# Designing a minibinder against a pyridoxamine 5'-phosphate oxidase family protein

The target is a pyridoxamine 5'-phosphate oxidase family protein from Cellvibrionales.

Target sequence: MNAKLKGPWSEQQIADFFAESVFPLRLAAVAPDGFPVVASLWYLLQGDTLHCVSHQDSRLIGLLRDNDRVGFELAPNEPPYHGVRGQGIATLSPLGERDTLEKLLVRYLGDTNSTLAQWLLSRQAEEILIAIKPSRLFSWDYRQRMEDVAT

Starting binder: GAEEFLAAYLEYDDEDKKDAIDLMEVFKQKYREAGGKKLDEIVAEMAQALKIKFILPDASDFFAEYLQQ

Folding the sequences together gives this model.
Amino acid sequence: MNAKLKGPWSEQQIADFFAESVFPLRLAAVAPDGFPVVASLWYLLQGDTLHCVSHQDSRLIGLLRDNDRVGFELAPNEPPYHGVRGQGIATLSPLGERDTLEKLLVRYLGDTNSTLAQWLLSRQAEEILIAIKPSRLFSWDYRQRMEDVAT
Amino acid sequence: GAEEFLAAYLEYDDEDKKDAIDLMEVFKQKYREAGGKKLDEIVAEMAQALKIKFILPDASDFFAEYLQQ
């Protein structure tokens, strides 16, 4: 990743964390009135870029067409607390023939056999790829301190 | 109906309401293809799908009524 880093984790540790984690990414977009809007999205790391998908007519896609600046966080909801948050630029393009949606379905649902997965795949022509290039990343890791508390 | 149920949970995102209705219709078609059988199984699958995609509560009685319309 070609981003400014703060916190205890190296670039590789951050990449490994994104690759290993399967909880949703929290993404913040900026609405025209200046208020942040937060969404939970499935993601995958592709090179140095976070990839999400959203339907072309969703509110989120409309916000990102207007303002491509995003914030995001990936962290578990339970102790021990650790994670990454950051800022970046979201680039939008039609999903097209990319296998991003299929990969996300396998990653978060285990396979593509469910009625939900098949419905989502049937709509792939209407999906937008959200490619987030991080500019700043902040990691935190309290697992050692919280390990002592949890024991 | 469906619109009233979804409005209680999907606030101001009209596209999410449209998408939720489309997914509910997929399950209704699945129920029809099962010959009006397996209602409880299809309701459970429908509830799980709507929870995953839209964070909607499990409303099994409502879903069962919807599938049978």

Every structure and binding effect here is a computational prediction, with no laboratory measurement behind it.

## The helices facing target T115 and W119

What happens when the starting binder, our first baseline, takes V26A, K30G and K53R? On binder helix 2, V26 rests against target W119 and K30 hydrogen-bonds to target T115. On helix 3, K53 lies against target W119 and L120.

Result: A large predicted loss. The variant cannot be placed reliably on the target, so its contacts are unknown. Alanine offers less packing surface, and glycine gives up a hydrogen-bonding side chain and may loosen the helix, but no single change can be blamed.

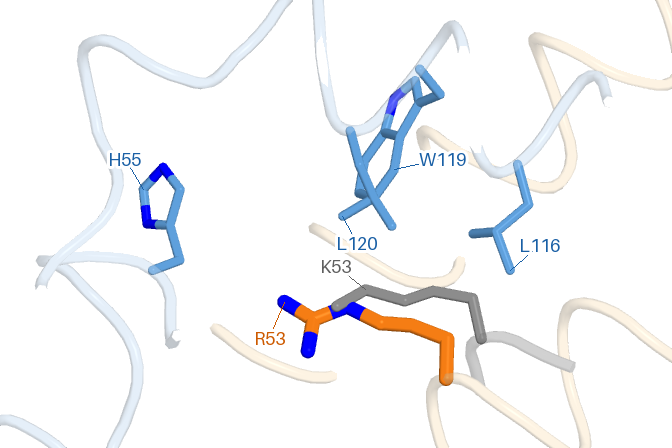
K53R near target H55, L116, W119 and L120, with the old side chain in gray, the new one in orange and target residues in blue. These views use one predicted model apiece and draw its polar contacts as dashes; only those that persist from model to model count as bonds in the text.

What does E15A do? E15, on binder helix 2, presses against target D57, putting negative charges close together.

Result: Computed binding holds level, and the baseline stays. A15 still touches D57. Removing the like charge is apparently not enough when only a methyl group takes its place.

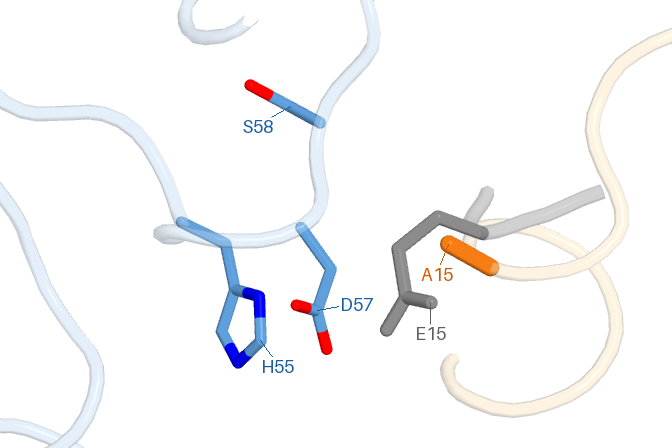
E15A beside target H55, D57 and S58.

How does F27H fare? The phenyl ring of F27, on binder helix 2, sits against target T115.

Result: Computed binding goes down sharply. H27 still meets T115, but the binder shifts on the target. Histidine is smaller and more polar, which suggests that the hydrophobic ring helps hold the helix in position.

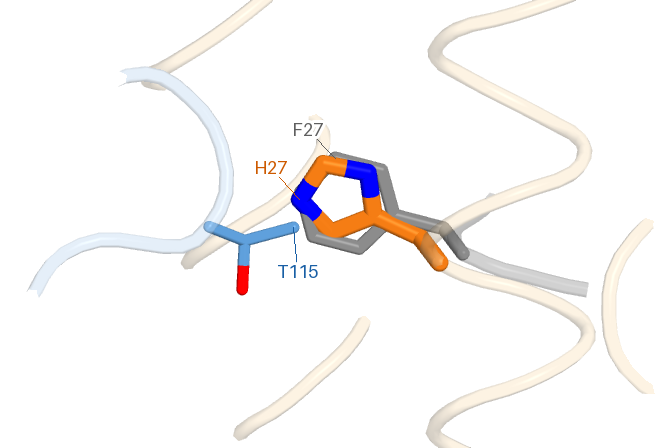
F27H next to target T115.

What about L23I, F27L and A49L together? On binder helix 2, L23 touches target W119 and F27 touches target T115, while A49 on helix 3 meets target L116.

Result: The predicted loss is large, and no dependable bound arrangement emerges. All the new residues are hydrophobic, so shape is the likelier problem. Leucine may crowd the space at position 49 or fail to replace the ring at 27.

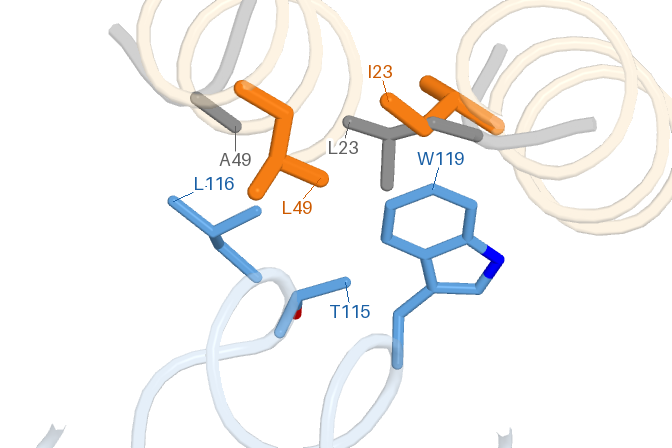
L23I and A49L, overlaid on the baseline pose, with target T115, L116 and W119.

Where do L23I, K30H and K53L lead? In the baseline, binder L23 contacts target W119, K30 hydrogen-bonds to target T115, and K53 reaches target W119 and L120.

Result: Computed binding goes down. I23 and L53 keep those partners and add target L116, and H30 both hydrogen-bonds to T115 and leans on it. Binder V26, however, loses touch with W119. The new side chains may gain local packing at the expense of the fit along the helix.

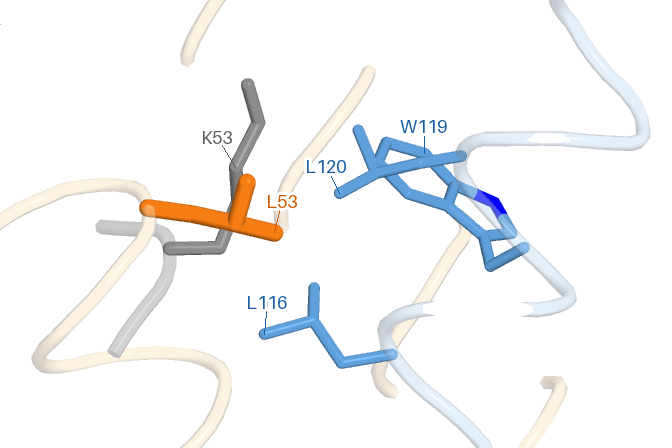
K53L among target L116, W119 and L120.

## Around target D57 and R123

What follows from E15Q? The baseline still has the acidic E15 of helix 2 against the acidic target D57.

Result: A predicted gain, and this variant becomes the baseline. Q15 lies against target H55 as well as D57, and binder D13 gains a hydrogen bond to the backbone of target R59. Alanine also removes the charge, without benefit, so the likely advantage is a neutral side chain that keeps glutamate's reach and a polar tip.

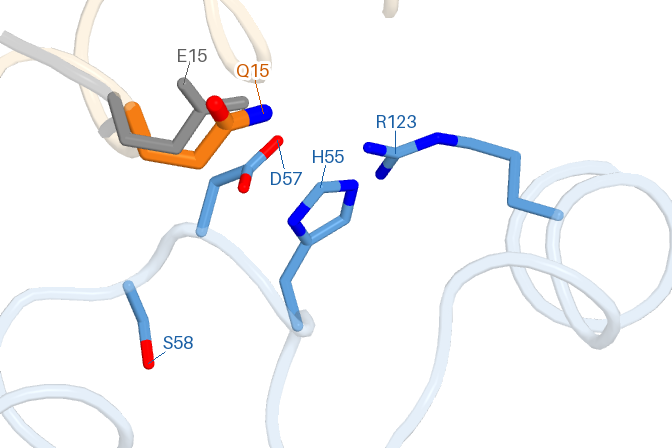
E15Q with target H55, D57, S58 and R123.

How does the binder respond to D19S, D22E and E41A? On helix 2, D19 touches target W119 and forms a salt bridge with target R123, while D22 only grazes W119. E41, on helix 3, has no lasting contact with the target.

Result: Computed binding goes up, and all three changes join the baseline. S19 stays against W119 and hydrogen-bonds to R123. E22 now lies along W119 and takes over the salt bridge, while A41 stays out of contact. Glutamate's extra methylene plausibly provides the reach to serve both target residues, though none of these changes is tested alone.

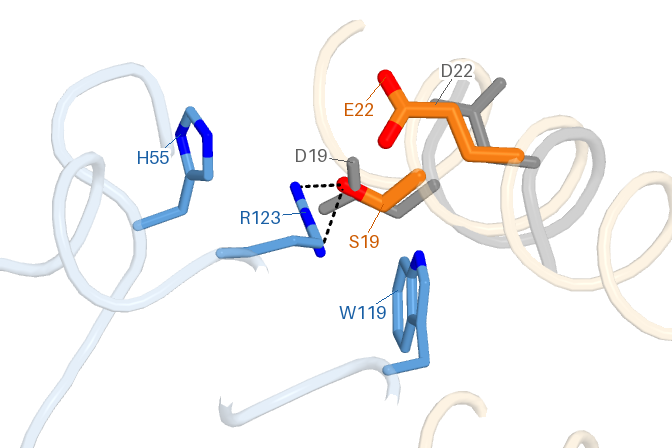
D19S and D22E with target H55, W119 and R123.

## The hydrophobic surface around target W42, L116 and W119

What is the effect of K53Y? In the current baseline, K53 on binder helix 3 rests against target L120.

Result: Predicted binding is essentially unchanged, so lysine stays. Y53 spreads across target W42, L116, W119 and L120, and binder L23 picks up L116. Meanwhile, binder I52 loses W42 and L116. The ring seems to take over surface that its neighbor already covers, which could cancel any benefit.

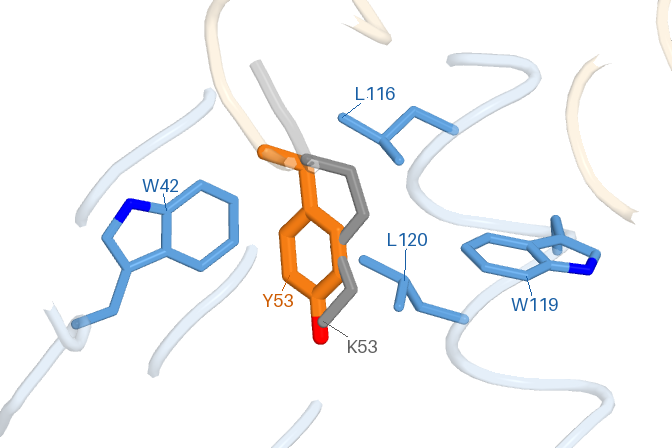
K53Y among target W42, L116, W119 and L120.

What do S19A, L23I and V26A do together? All three original residues line binder helix 2 against target W119, and S19 also hydrogen-bonds to target R123.

Result: They bring a large predicted loss. A19 and I23 still touch W119, but the bond from position 19 to R123 is gone and A26 merely brushes target T115. Binder K53 loses target L120, although binder E45 gains a hydrogen bond to the T115 backbone. The missing hydroxyl and thinner cover over W119 are both plausible causes.

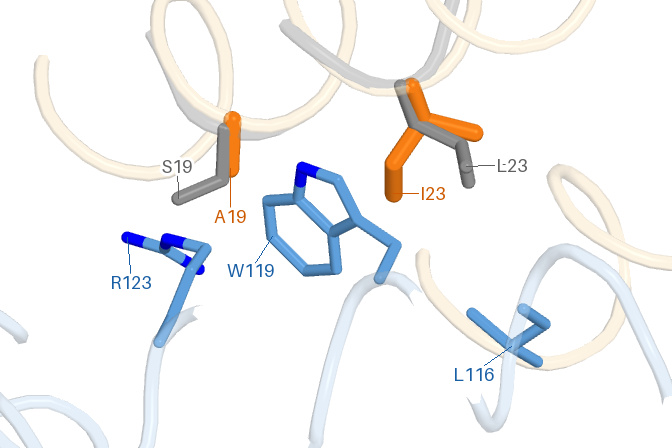
S19A and L23I near target L116, W119 and R123.

What if K53Y comes with K38N and D61S? Binder K53 touches target L120, whereas K38 in a loop and D61 on helix 4 have no consistent target partner.

Result: Computed binding stays about where it is, and the baseline is kept. Y53 again covers target W42, L116, W119 and L120, binder I52 gives up L116, and N38 and S61 remain uninvolved. This looks like another exchange of packing between neighbors.

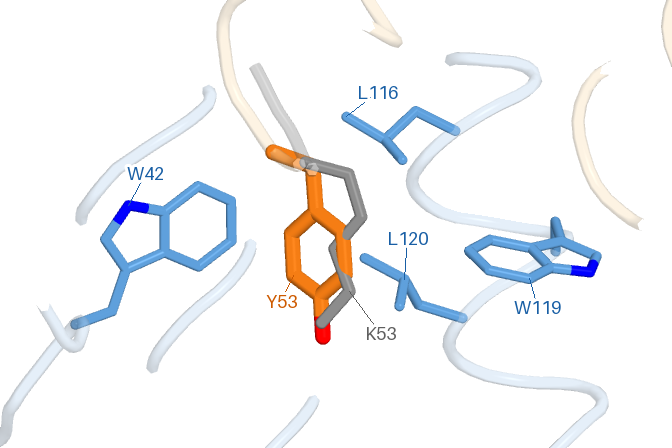
K53Y in this combination, with target W42, L116, W119 and L120.

How do K30Q, I52L and K53I compare with the baseline? Binder K30 hydrogen-bonds to target T115. On helix 3, I52 nestles among target W42, L109 and L116, and K53 meets target L120.

Result: A predicted loss. Q30 preserves the hydrogen bond and I53 reaches W42, L116 and L120, but L52 retains only L116. Leucine branches farther from the backbone than isoleucine, which may suit this spot less well, although the accompanying changes could also contribute.

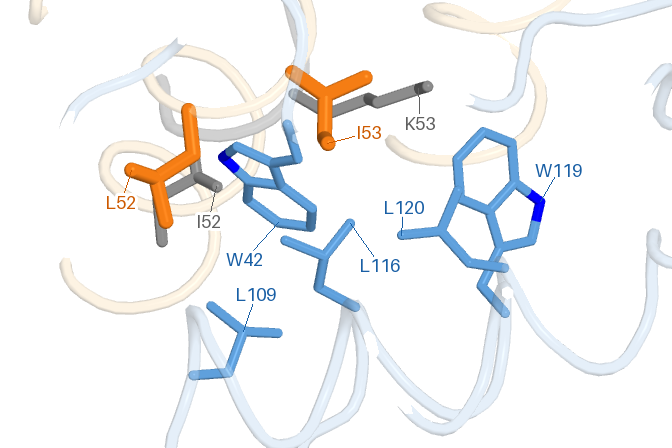
I52L and K53I with target W42, L109, L116, W119 and L120.

What comes of V26T, A49Y and I52V? Binder V26 sits against target W119, A49 against target L116, and I52 against target W42, L109 and L116.

Result: Computed binding falls steeply, leaving no trustworthy model of the complex. Tyrosine may be too bulky for position 49, as leucine may be in the earlier combination. Added polarity at 26 and a shorter side chain at 52 are also possible causes.

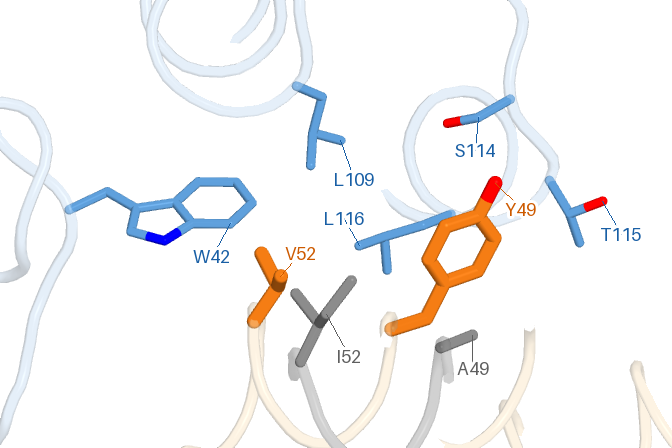
I52V and A49Y, overlaid on the baseline pose, with target W42, L109, S114, T115 and L116.

## The interface rim and the surface beyond

What happens with D13P, E22G and F54W? Binder D13, in a loop, touches target R59 and hydrogen-bonds to its backbone. E22 lies on target W119 and pairs with target R123, while F54 on helix 3 only skims W119.

Result: The variant shows a large predicted loss. The binder adopts a different pose, in which none of the new residues holds a target contact. Losing the loop's hydrogen bond and the salt bridge probably matters, and proline and glycine may also disturb the backbone.

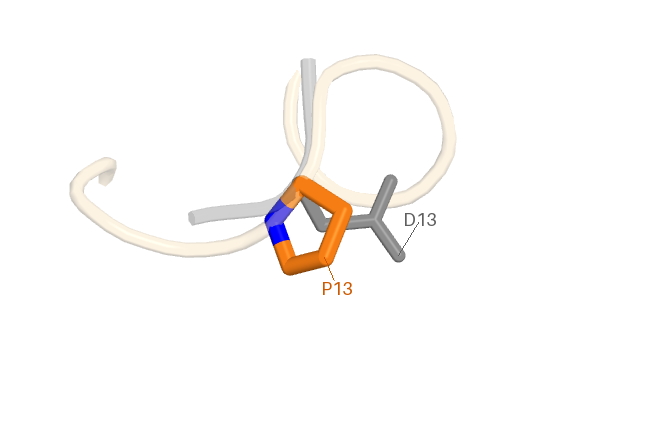
D13P, with the baseline binder overlaid on the variant's pose and no target residue close enough to draw.

Does Q48K alter predicted binding? Q48 sits on binder helix 3 without a regular partner on the target.

Result: There is no appreciable predicted change, and glutamine stays. K48 finds no partner either, so the added positive charge probably has little to act on.

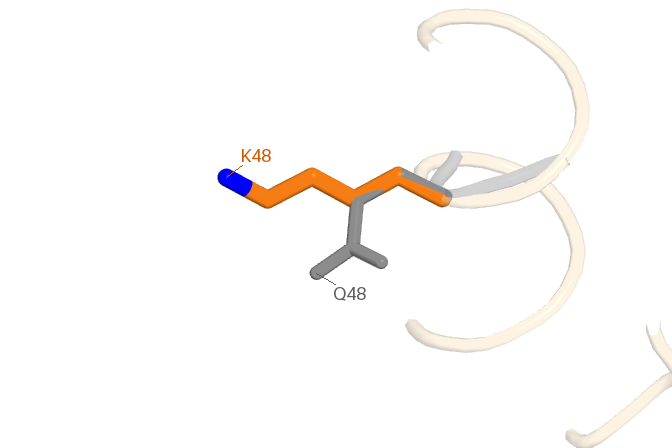
Q48K, with no target residue near enough to show.

And what of E33A? E33, on binder helix 2, makes no sustained contact with the target.

Result: Computed binding is much the same, and the change is not carried forward. A33 also stays clear of the target, suggesting that the interface does not depend on this charge.

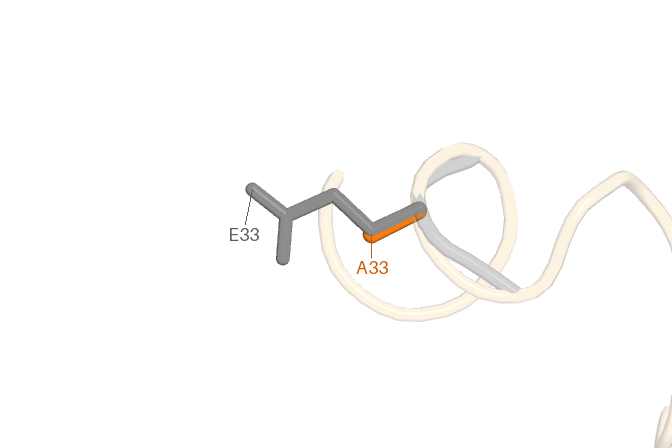
E33A, with no target residue within drawing range.

## Side chains near target T115, W119 and R59

How do L23V, F27W and F54W play out? Binder L23 rests on target W119, F27 rests on target T115, and F54 makes glancing contact with W119.

Result: Computed binding goes far down, and the binder's position is too uncertain to assign contacts. Valine may fall short of W119, while the bulky tryptophans may crowd the interface or the binder's own core. These effects cannot be separated here.

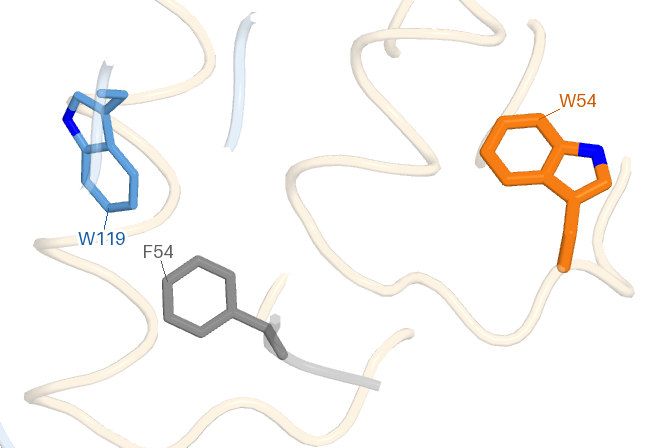
F54W, overlaid on the baseline pose, near target W119.

What does E45Y bring? E45, on binder helix 3, hydrogen-bonds to target T115.

Result: This single change produces a large predicted loss, with no credible placement on the target. A flexible side chain ending in a carboxylate is well suited to accepting a hydrogen bond from threonine. Tyrosine's large, rigid ring probably cannot reproduce that geometry.

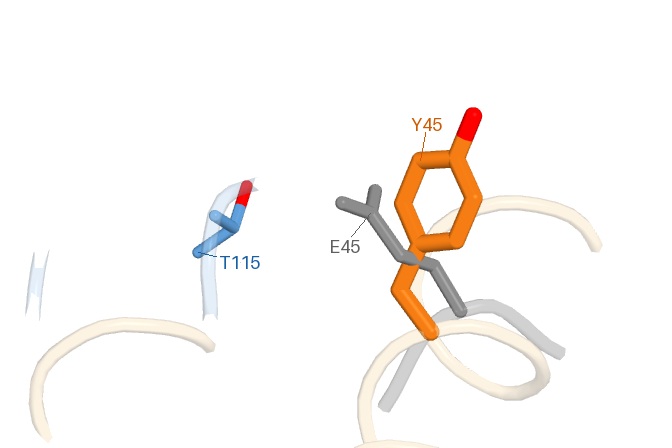
E45Y, overlaid on the baseline pose, beside target T115.

What is the effect of Y12F? Y12 lies in a binder loop, in faint contact with target R59.

Result: Predicted binding holds steady, and the baseline keeps tyrosine. F12 brushes R59 just as lightly, so the hydroxyl appears to contribute little.

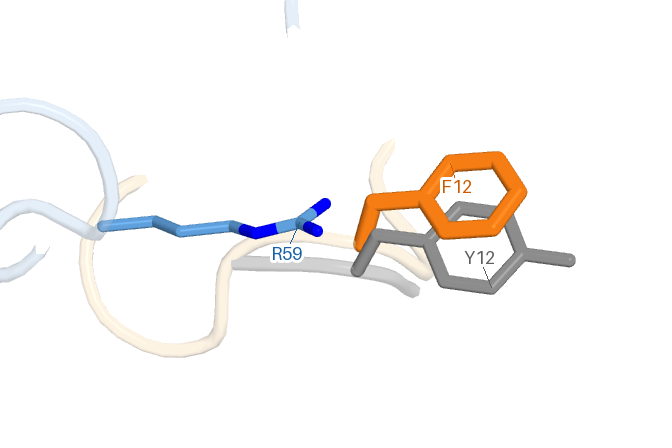
Y12F near target R59.

## The whole interface

The best design overall carries E15Q, D19S, D22E and E41A. It shows a large predicted gain over the starting binder, and its interface is modelled with confidence.

Final binder: GAEEFLAAYLEYDDQDKKSAIELMEVFKQKYREAGGKKLDAIVAEMAQALKIKFILPDASDFFAEYLQQ

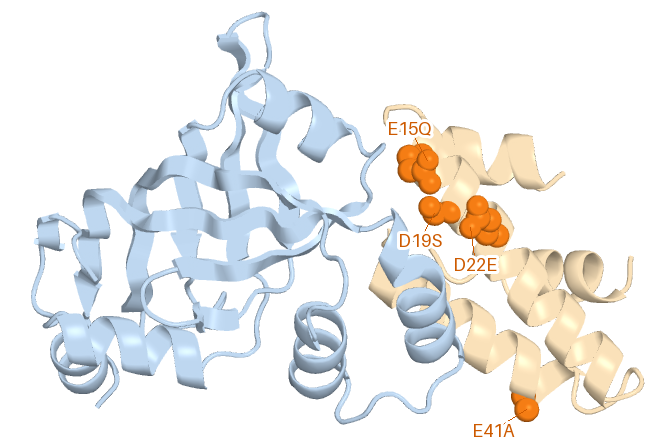
The final complex, with the target in pale blue, the binder in pale orange and side chains that differ from the start as orange spheres.

The predictions favor a binder with a closely fitted hydrophobic center. L23 and V26 cover target W119, the phenyl ring of F27 sits on target T115, and a small A49 meets target L116. An isoleucine at 52 spans target W42, L109 and L116. Position 53, beside target L120, accepts lysine or tyrosine about equally, so broader contact there need not raise computed binding.

Around that center, they favor polar side chains of suitable length. Binder K30 and E45 hydrogen-bond to target T115, while a short S19 and a longer, acidic E22 share target W119 and R123. A neutral Q15 lies against target H55, D57 and S58, and binder D13 holds the backbone of target R59.

The clearest changes to avoid are F27H and E45Y, each a large predicted loss alone. The predictions also disfavor combinations that enlarge binder A49, replace L23, V26 or I52, or put glycine or proline at contact positions, though the share of each change is uncertain. Changes at binder positions 12, 33 and 48, which have little or no contact with the target, leave computed binding about the same.